The target is the archaeal DNA-binding protein MK1619.

Target sequence: MTDPELERIRRKKIMELQRKLEESQEKKVEEEREKKALEEAQRRAMLRRILTPEARERLARVRLARPQLAQAVENYLLQLAQTGQLKEKIDEDQLKRILKQVSDATRKEYRIRFKRK

Starting antibody Fv, with VH and VL each numbered sequentially: VH: EVQLVESGGGLVQPGGSLRLSCAASGFAFKLHEMNWVRQAPGKGLEWVGEIAPTLLGGTTHYAESVKGRFTISRDDSKNSLYLQMNSLKTEDTAVYYCARLNILAAINNGDDGKGDPWGQGTTVTVSS VL: DIVMTQTPLSLSVTPGQPASISCKSSQSLDQGSEFIDLNWVLQKPGQSPQRLIYEVSKRFSGVPDRFSGSGSGTDFTLKISRVEAEDVGVYYCMQMEGLPTFGQGTKLEIK

Predicted structure:
């Protein structure tokens, strides 16, 4: 066996290992995307169970105009659902109250409304 | 049953410090804004401060009369609310209440049947 | 800070008669929201405070229907249609639109 033959075998092995590494990284990225999609689907399914259709429509409108507020309210609602304190679905009027209180709680000086005086 | 119990009151000299505690039970403490309210002898109610749920940033706000001297904190793992009072003045003499004055009580229409929970109060006396 | 001013500061009422307490805020509590965070709190003698009314006119569970709240803007009213002996105590209005503030209190006594 000559030195050129050994070098060719080593290069072929290195290329094979590099390819396996690249496939592993691509697989990890795809698995992470699938996990995120599943988590969002579970999140959406839970929100459908705890909100009335009218409340979901209001929250969707809020998400378009104020996405950070909508995210905070969704996180709060999901935590509330986990406590077992929800007896019935949250209707639109209740959601309006929750939106106000979460908005107030997440702003610096949230209880002082903007006013000329 | 929903319950709030204050402790840590006592007699202290002006300029001194005290730490009040409020033990909560019977509700998901971590999801609620919590408040301190005080009442000087023979006087009306005065709001002292609030702390938001940790999930919502744990933001605190204070009445101007105590700002810079009092600090509110919470420990959700112990269902406990705290009021650290520094640089105490004679006008801080009062009964101190912790209270849950937030959204879940209103939405649940007093689901526990008792309305807002308030503690029984703990007395702080600031005197020479 | 929003200042809350109550009138009268003291009431003496014959049992069975109505009572009315006024609360005025230093600035409008009607901020274009669907609801106004104006509350009424009762402290009975020797007891901790308890909230009776929220969002101007809504009663907490267990609060008798002889209590009613009304108002808008800067002017709010608590009415007791027929005062009973158990209604004695100090009544406070409290706003939570800004940093919470209480009125001075109205002491209700029976004649």

Every structure here is predicted, and every statement about binding is computed from those models rather than measured.

## Trial 1: VH 59, VL 31 and 33

The changes are VH Thr59→Met, VL Gln31→Lys and VL Ser33→Gln. The threonine grazes target Ala105, the glutamine rests on target Arg113, and the serine brushes target Lys100. The variant is predicted to bind about as tightly as the starting design, which remains the baseline.

VL Gln33 now packs against target Lys100, but VL Lys31 finds no partner. The VH Glu50 hydrogen bond to target Tyr110 and the VL Glu97 salt bridge to target Lys100 disappear. Gains and losses may cancel.

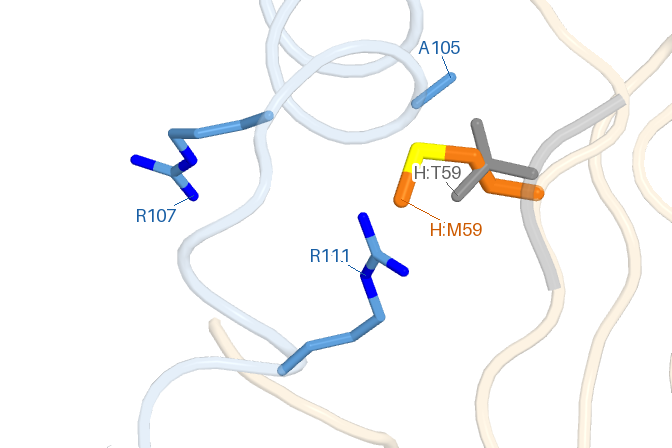
VH Thr59→Met beside target Ala105, Arg107 and Arg111, with the old side chain gray, the new one orange and target residues blue. Each close-up shows one of several predicted models, with close polar atoms joined by dashes; some don't hold up in repeat predictions, and the text doesn't count them.

## Trial 2: VH 33 and 111, VL 31

This trial combines VH Glu33→Asn, VH Asp111→Glu and VL Gln31→Pro. The glutamate skims target Tyr110, the aspartate has no steady partner, and the glutamine lies against target Arg113. With these changes, predicted binding is better, and all three enter the baseline.

VL Pro31 packs against target Phe114, while VH Asn33 and Glu111 lightly touch target Ala105 and Lys87, respectively. Proline pairs well with aromatic rings, which may offset the loss of the VL Glu97 salt bridge, but no change can be credited alone.

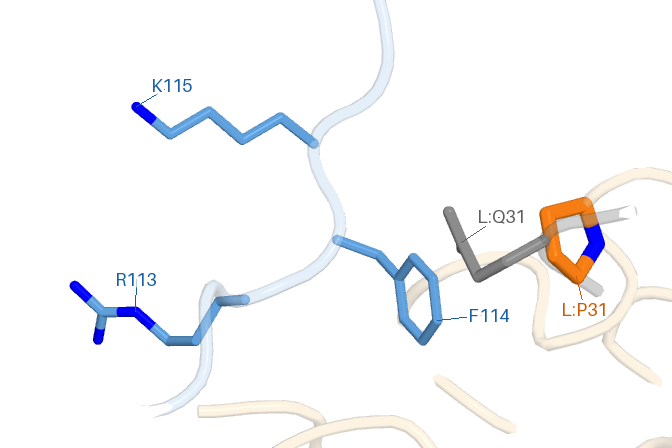
VL Gln31→Pro beside target Arg113, Phe114 and Lys115.

## Trial 3: VH 106 and 111, VL 28

VH Ala106→Thr alters a residue resting on target Gln94, VH Glu111→Ser one grazing target Lys87, and VL Ser28→Arg one outside the interface. Given these changes, the antibody is expected to bind worse, so the baseline stands.

None of the new residues holds a contact, and VH Ile107 leaves target Leu80. The branched threonine may fit poorly where alanine sat.

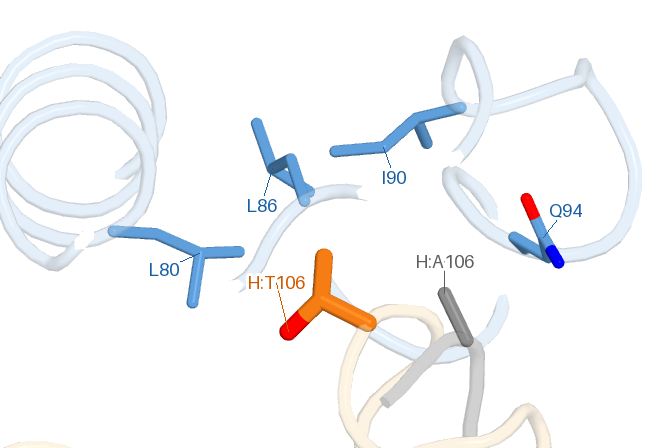
VH Ala106→Thr beside target Leu80, Leu86, Ile90 and Gln94.

## Trial 4: VH 28 and 55, VL 97

The changes are VH Ala28→Gln, VH Leu55→His and VL Glu97→Val. The alanine contacts target Thr83, the leucine covers target Tyr76 and Gln79, and the glutamate brushes target Lys100 and Phe114. Predicted binding is far weaker, and the set is dropped.

The variant cannot be placed reliably on the target, so its contacts are unknown. Lost nonpolar packing at VH 55 is one possible cause.

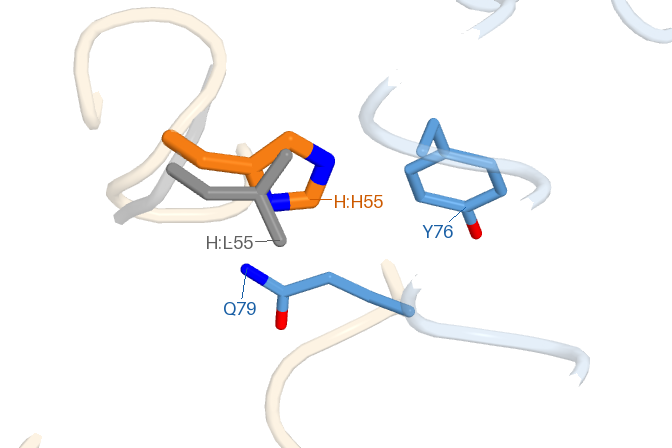
VH Leu55→His, overlaid on the baseline pose, beside target Tyr76 and Gln79.

## Trial 5: VH 56

VH Leu56→Asp replaces a CDR-H2 residue lying against target Tyr76, Val102, Ala105 and Thr106. The modelled complex is far less tight than the baseline, and leucine stays.

No dependable binding orientation emerges. The patch is largely nonpolar, and burying a carboxylate there probably costs hydration without supplying a countercharge.

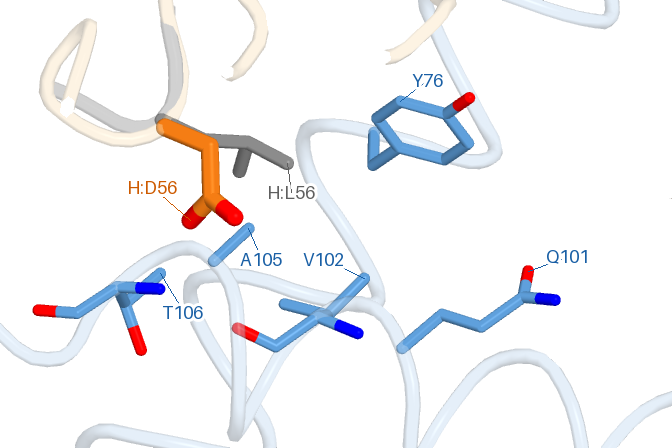
VH Leu56→Asp, overlaid on the baseline pose, beside target Tyr76, Val102, Ala105 and Thr106.

## Trial 6: VH 26 and 31, VL 100

VH Leu31→Glu comes with VH Gly26→Arg and VL Pro100→Met. Only the leucine touches the target, packing against Tyr76, Gln79 and Leu80 while its backbone hydrogen-bonds to Tyr76. With these changes, binding is expected to be poorer, and none is kept.

VH Glu31 retains the backbone bond and adds hydrogen bonds to target Gln79 and Thr83. However, the antibody shifts, and its other loops lose contacts with target Leu80, Lys100 and Ala105. The polar gains apparently do not repay the disturbed fit.

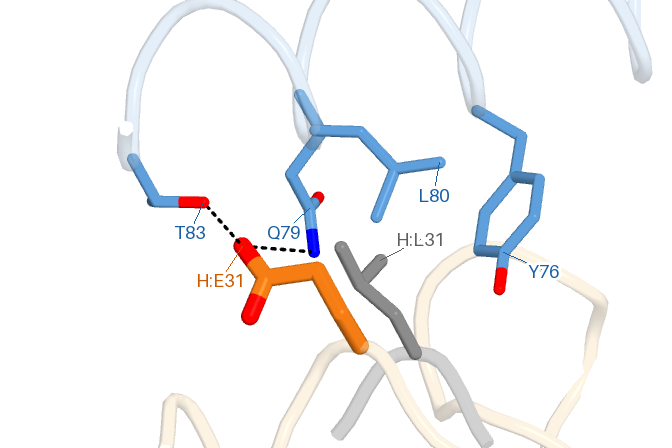
VH Leu31→Glu beside target Tyr76, Gln79, Leu80 and Thr83.

## Trial 7: VH 50

VH Glu50→Asp shortens a CDR-H2 side chain that has no lasting target contact in the baseline. Given this change, the antibody is predicted to bind worse, so glutamate remains.

The aspartate just reaches target Tyr110, and VH Ile107 loses its hold on target Leu80. The effect may be indirect, as the local contacts do not explain it.

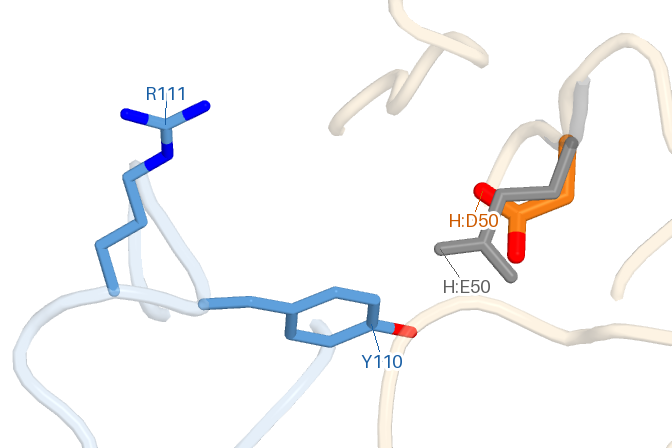
VH Glu50→Asp beside target Tyr110 and Arg111.

## Trial 8: VH 59 and 111, VL 31

VH Thr59→Ile accompanies two reversions, VH Glu111→Asp and VL Pro31→Gln. The threonine hydrogen-bonds to the backbone of target Ala105, the glutamate grazes target Lys87, and the proline rests on target Phe114. Computed binding is stronger, and the variant becomes the baseline.

VH Ile59 packs against target Thr106 and Lys108, plausibly using their methyl and methylene groups. VH Asp111 makes no contact, VL Gln31 returns to target Arg113, and VL Glu97 regains its salt bridge to target Lys100. Together, the gains seem to outweigh VL Glu34 approaching the like charge of target Asp93.

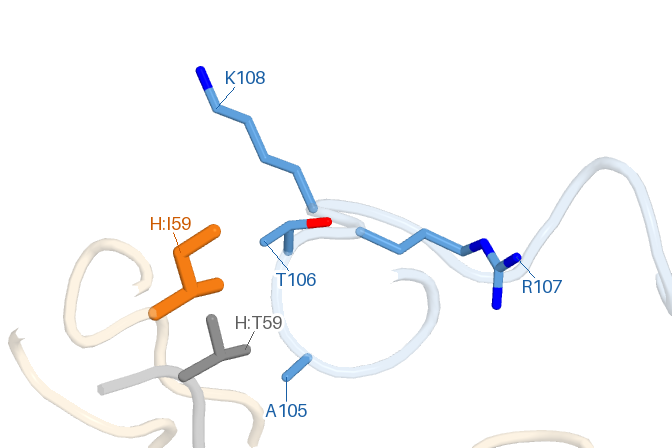
VH Thr59→Ile beside target Ala105, Thr106, Arg107 and Lys108.

## Trial 9: VH 59, VL 28 and 35

The changes are VH Ile59→Leu, VL Ser28→Gly and VL Phe35→Tyr. The isoleucine meets target Thr106 and Lys108, the serine is uninvolved, and the phenylalanine spans target Lys96, Arg97 and Lys100. The variant is predicted to bind far less tightly than the baseline and is set aside.

VH Leu59 keeps both partners and VL Gly28 has none, but VL Tyr35 loses target Lys96. Its hydroxyl may unseat the ring, although so small a contact difference hardly explains so large a drop.

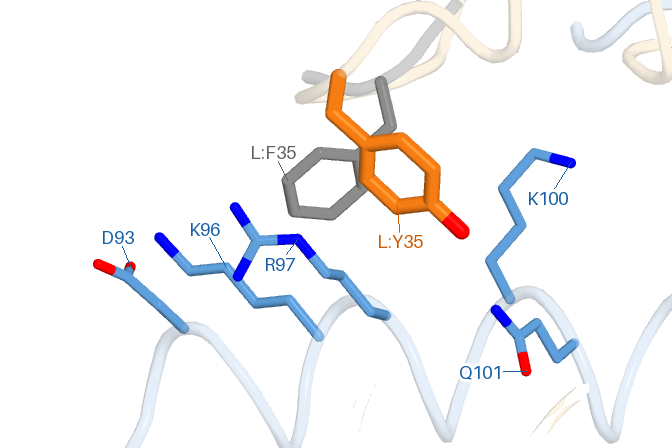
VL Phe35→Tyr beside target Asp93, Lys96, Arg97 and Lys100.

## Trial 10: VH 55 and 104, VL 35

This trial makes VH Leu55→Phe, VH Leu104→Phe and VL Phe35→Arg. Both leucines contact target Tyr76, the first also reaching Asn75 and Gln79, while the phenylalanine covers target Lys96, Arg97 and Lys100. With these changes, predicted binding is far poorer, and the baseline holds.

The model yields no trustworthy complex. Arginine may be repelled by the basic patch, and two added rings may crowd target Tyr76.

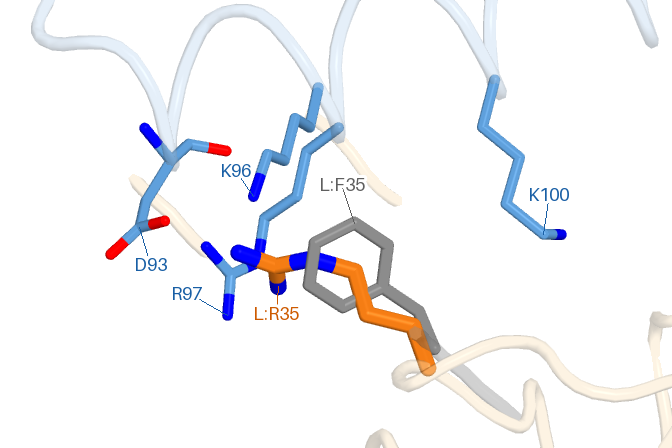
VL Phe35→Arg, overlaid on the baseline pose, beside target Asp93, Lys96, Arg97 and Lys100.

## Trial 11: VH 31, VL 34 and 37

The changes are VH Leu31→Ala, VL Glu34→Leu and VL Asp37→Ile. The leucine covers target Tyr76, Gln79 and Leu80, the glutamate forms a salt bridge with target Lys96 near Asp93, and the aspartate skims target Lys100. So changed, the antibody is expected to bind far worse, and nothing carries forward.

Its placement is too uncertain to reveal contacts. Trimming a nonpolar anchor and removing two acids near lysines could both contribute.

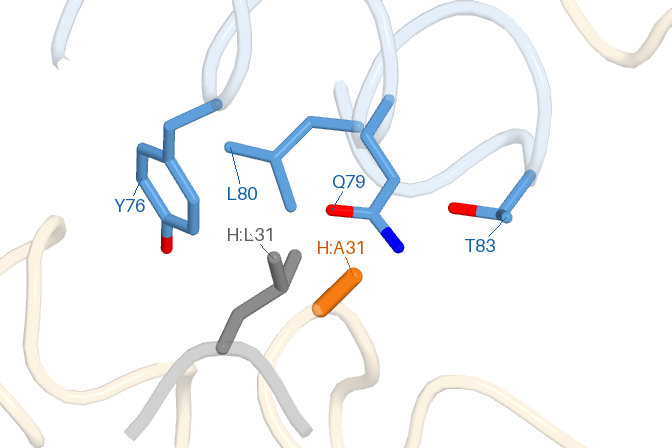
VH Leu31→Ala beside target Tyr76, Gln79, Leu80 and Thr83.

## Trial 12: VH 59, 103 and 107

VH receives Ile59→Thr, Ile103→Phe and Ile107→Leu. The first isoleucine packs against target Thr106 and Lys108, while the others graze target Gln101 and Leu80, respectively. Modelled binding is weaker, so all three isoleucines stay.

CDR-H3 gains packing, with VH Phe103 against target Tyr76, Ile98 and Gln101, and VH Leu107 against target Gln94 and Ile98. VH Thr59 recovers its hydrogen bond to target Ala105, but neither it nor VH Leu56 now covers target Thr106. That loss may outweigh the gains.

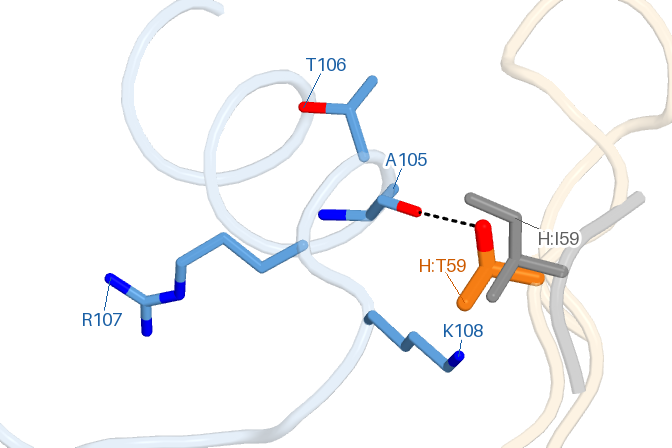
VH Ile59→Thr beside target Ala105, Thr106, Arg107 and Lys108.

## Trial 13: VH 56, 103 and 106

The VH changes are Leu56→Tyr, Ile103→Val and Ala106→Val. The leucine sits against target Tyr76, Val102 and Thr106, and the other two brush target Gln101 and Gln94, respectively. The predicted complex is far less tight than the baseline, which is retained.

VH Tyr56 keeps those partners and adds target Ala72, but neither valine engages, and VH Leu31 loses its backbone hydrogen bond to target Tyr76. The larger ring may distort that shared site.

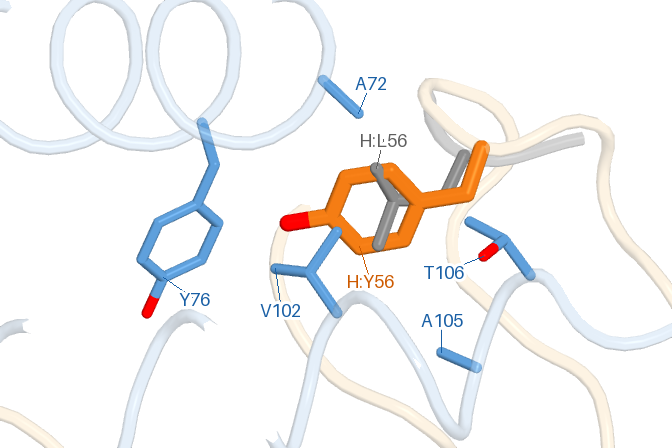
VH Leu56→Tyr beside target Ala72, Tyr76, Val102 and Thr106.

## Trial 14: VH 108

VH Asn108→Leu replaces a CDR-H3 residue with no consistent target contact. With this change, binding is predicted to be better, and the leucine joins the baseline.

VH Leu108 settles against target Leu80, Leu86 and Ile90. Its neighbour VH Ile107 gains a backbone hydrogen bond to target Gln94 and packing against target Arg97. This lone change probably works by covering an aliphatic cluster that offers little to an amide.

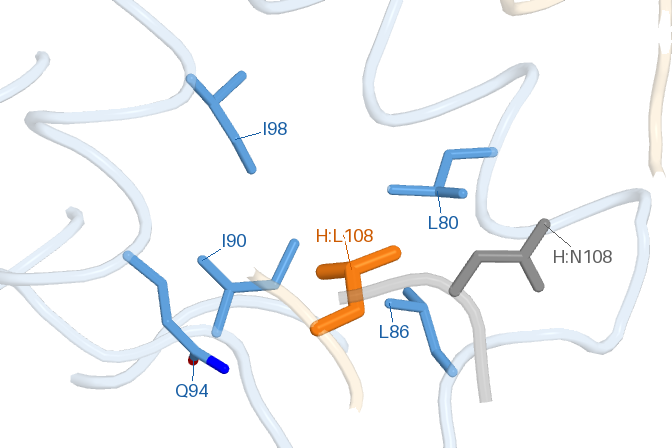
VH Asn108→Leu beside target Leu80, Leu86, Ile90 and Gln94, with the previous binder overlaid on the new pose.

## What the target wants

The best design carries VH Glu33→Asn, Thr59→Ile and Asn108→Leu, and is predicted to bind far better than the start, in a confidently modelled complex.

Its sequence: VH: EVQLVESGGGLVQPGGSLRLSCAASGFAFKLHNMNWVRQAPGKGLEWVGEIAPTLLGGITHYAESVKGRFTISRDDSKNSLYLQMNSLKTEDTAVYYCARLNILAAILNGDDGKGDPWGQGTTVTVSS VL: DIVMTQTPLSLSVTPGQPASISCKSSQSLDQGSEFIDLNWVLQKPGQSPQRLIYEVSKRFSGVPDRFSGSGSGTDFTLKISRVEAEDVGVYYCMQMEGLPTFGQGTKLEIK

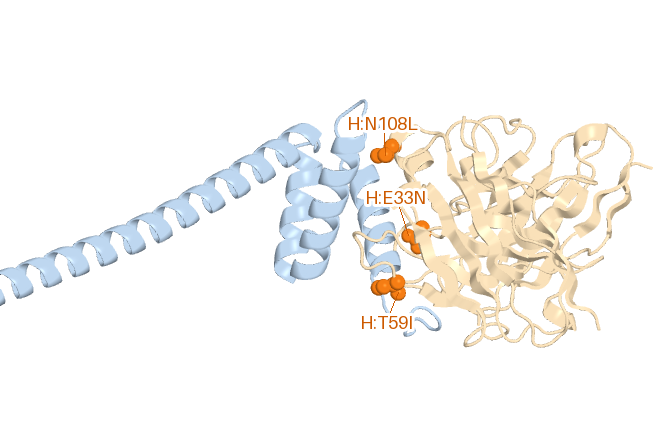
The whole final complex, with the target pale blue, the binder pale orange and side chains differing from the start as orange spheres.

On VH, the predictions favor medium-sized aliphatic side chains. Leu31, Leu55, Leu56 and Leu104 surround target Tyr76, VH Ile59 meets target Thr106 and Lys108, and VH Leu108 covers target Leu80, Leu86 and Ile90. Single changes support leucine at VH 56 and 108, and glutamate over aspartate at VH 50. The other preferences rest on contacts and combined changes.

On VL, they favor Phe35 across the target's basic helix, with Glu34, Glu55 and Glu97 pairing with target Lys96, Arg97 and Lys100, respectively.

They disfavor charged residues or bulky rings around target Tyr76, and added positive charge or lost acids opposite the basic helix. Extra local contacts tend not to improve predicted binding when established contacts elsewhere give way.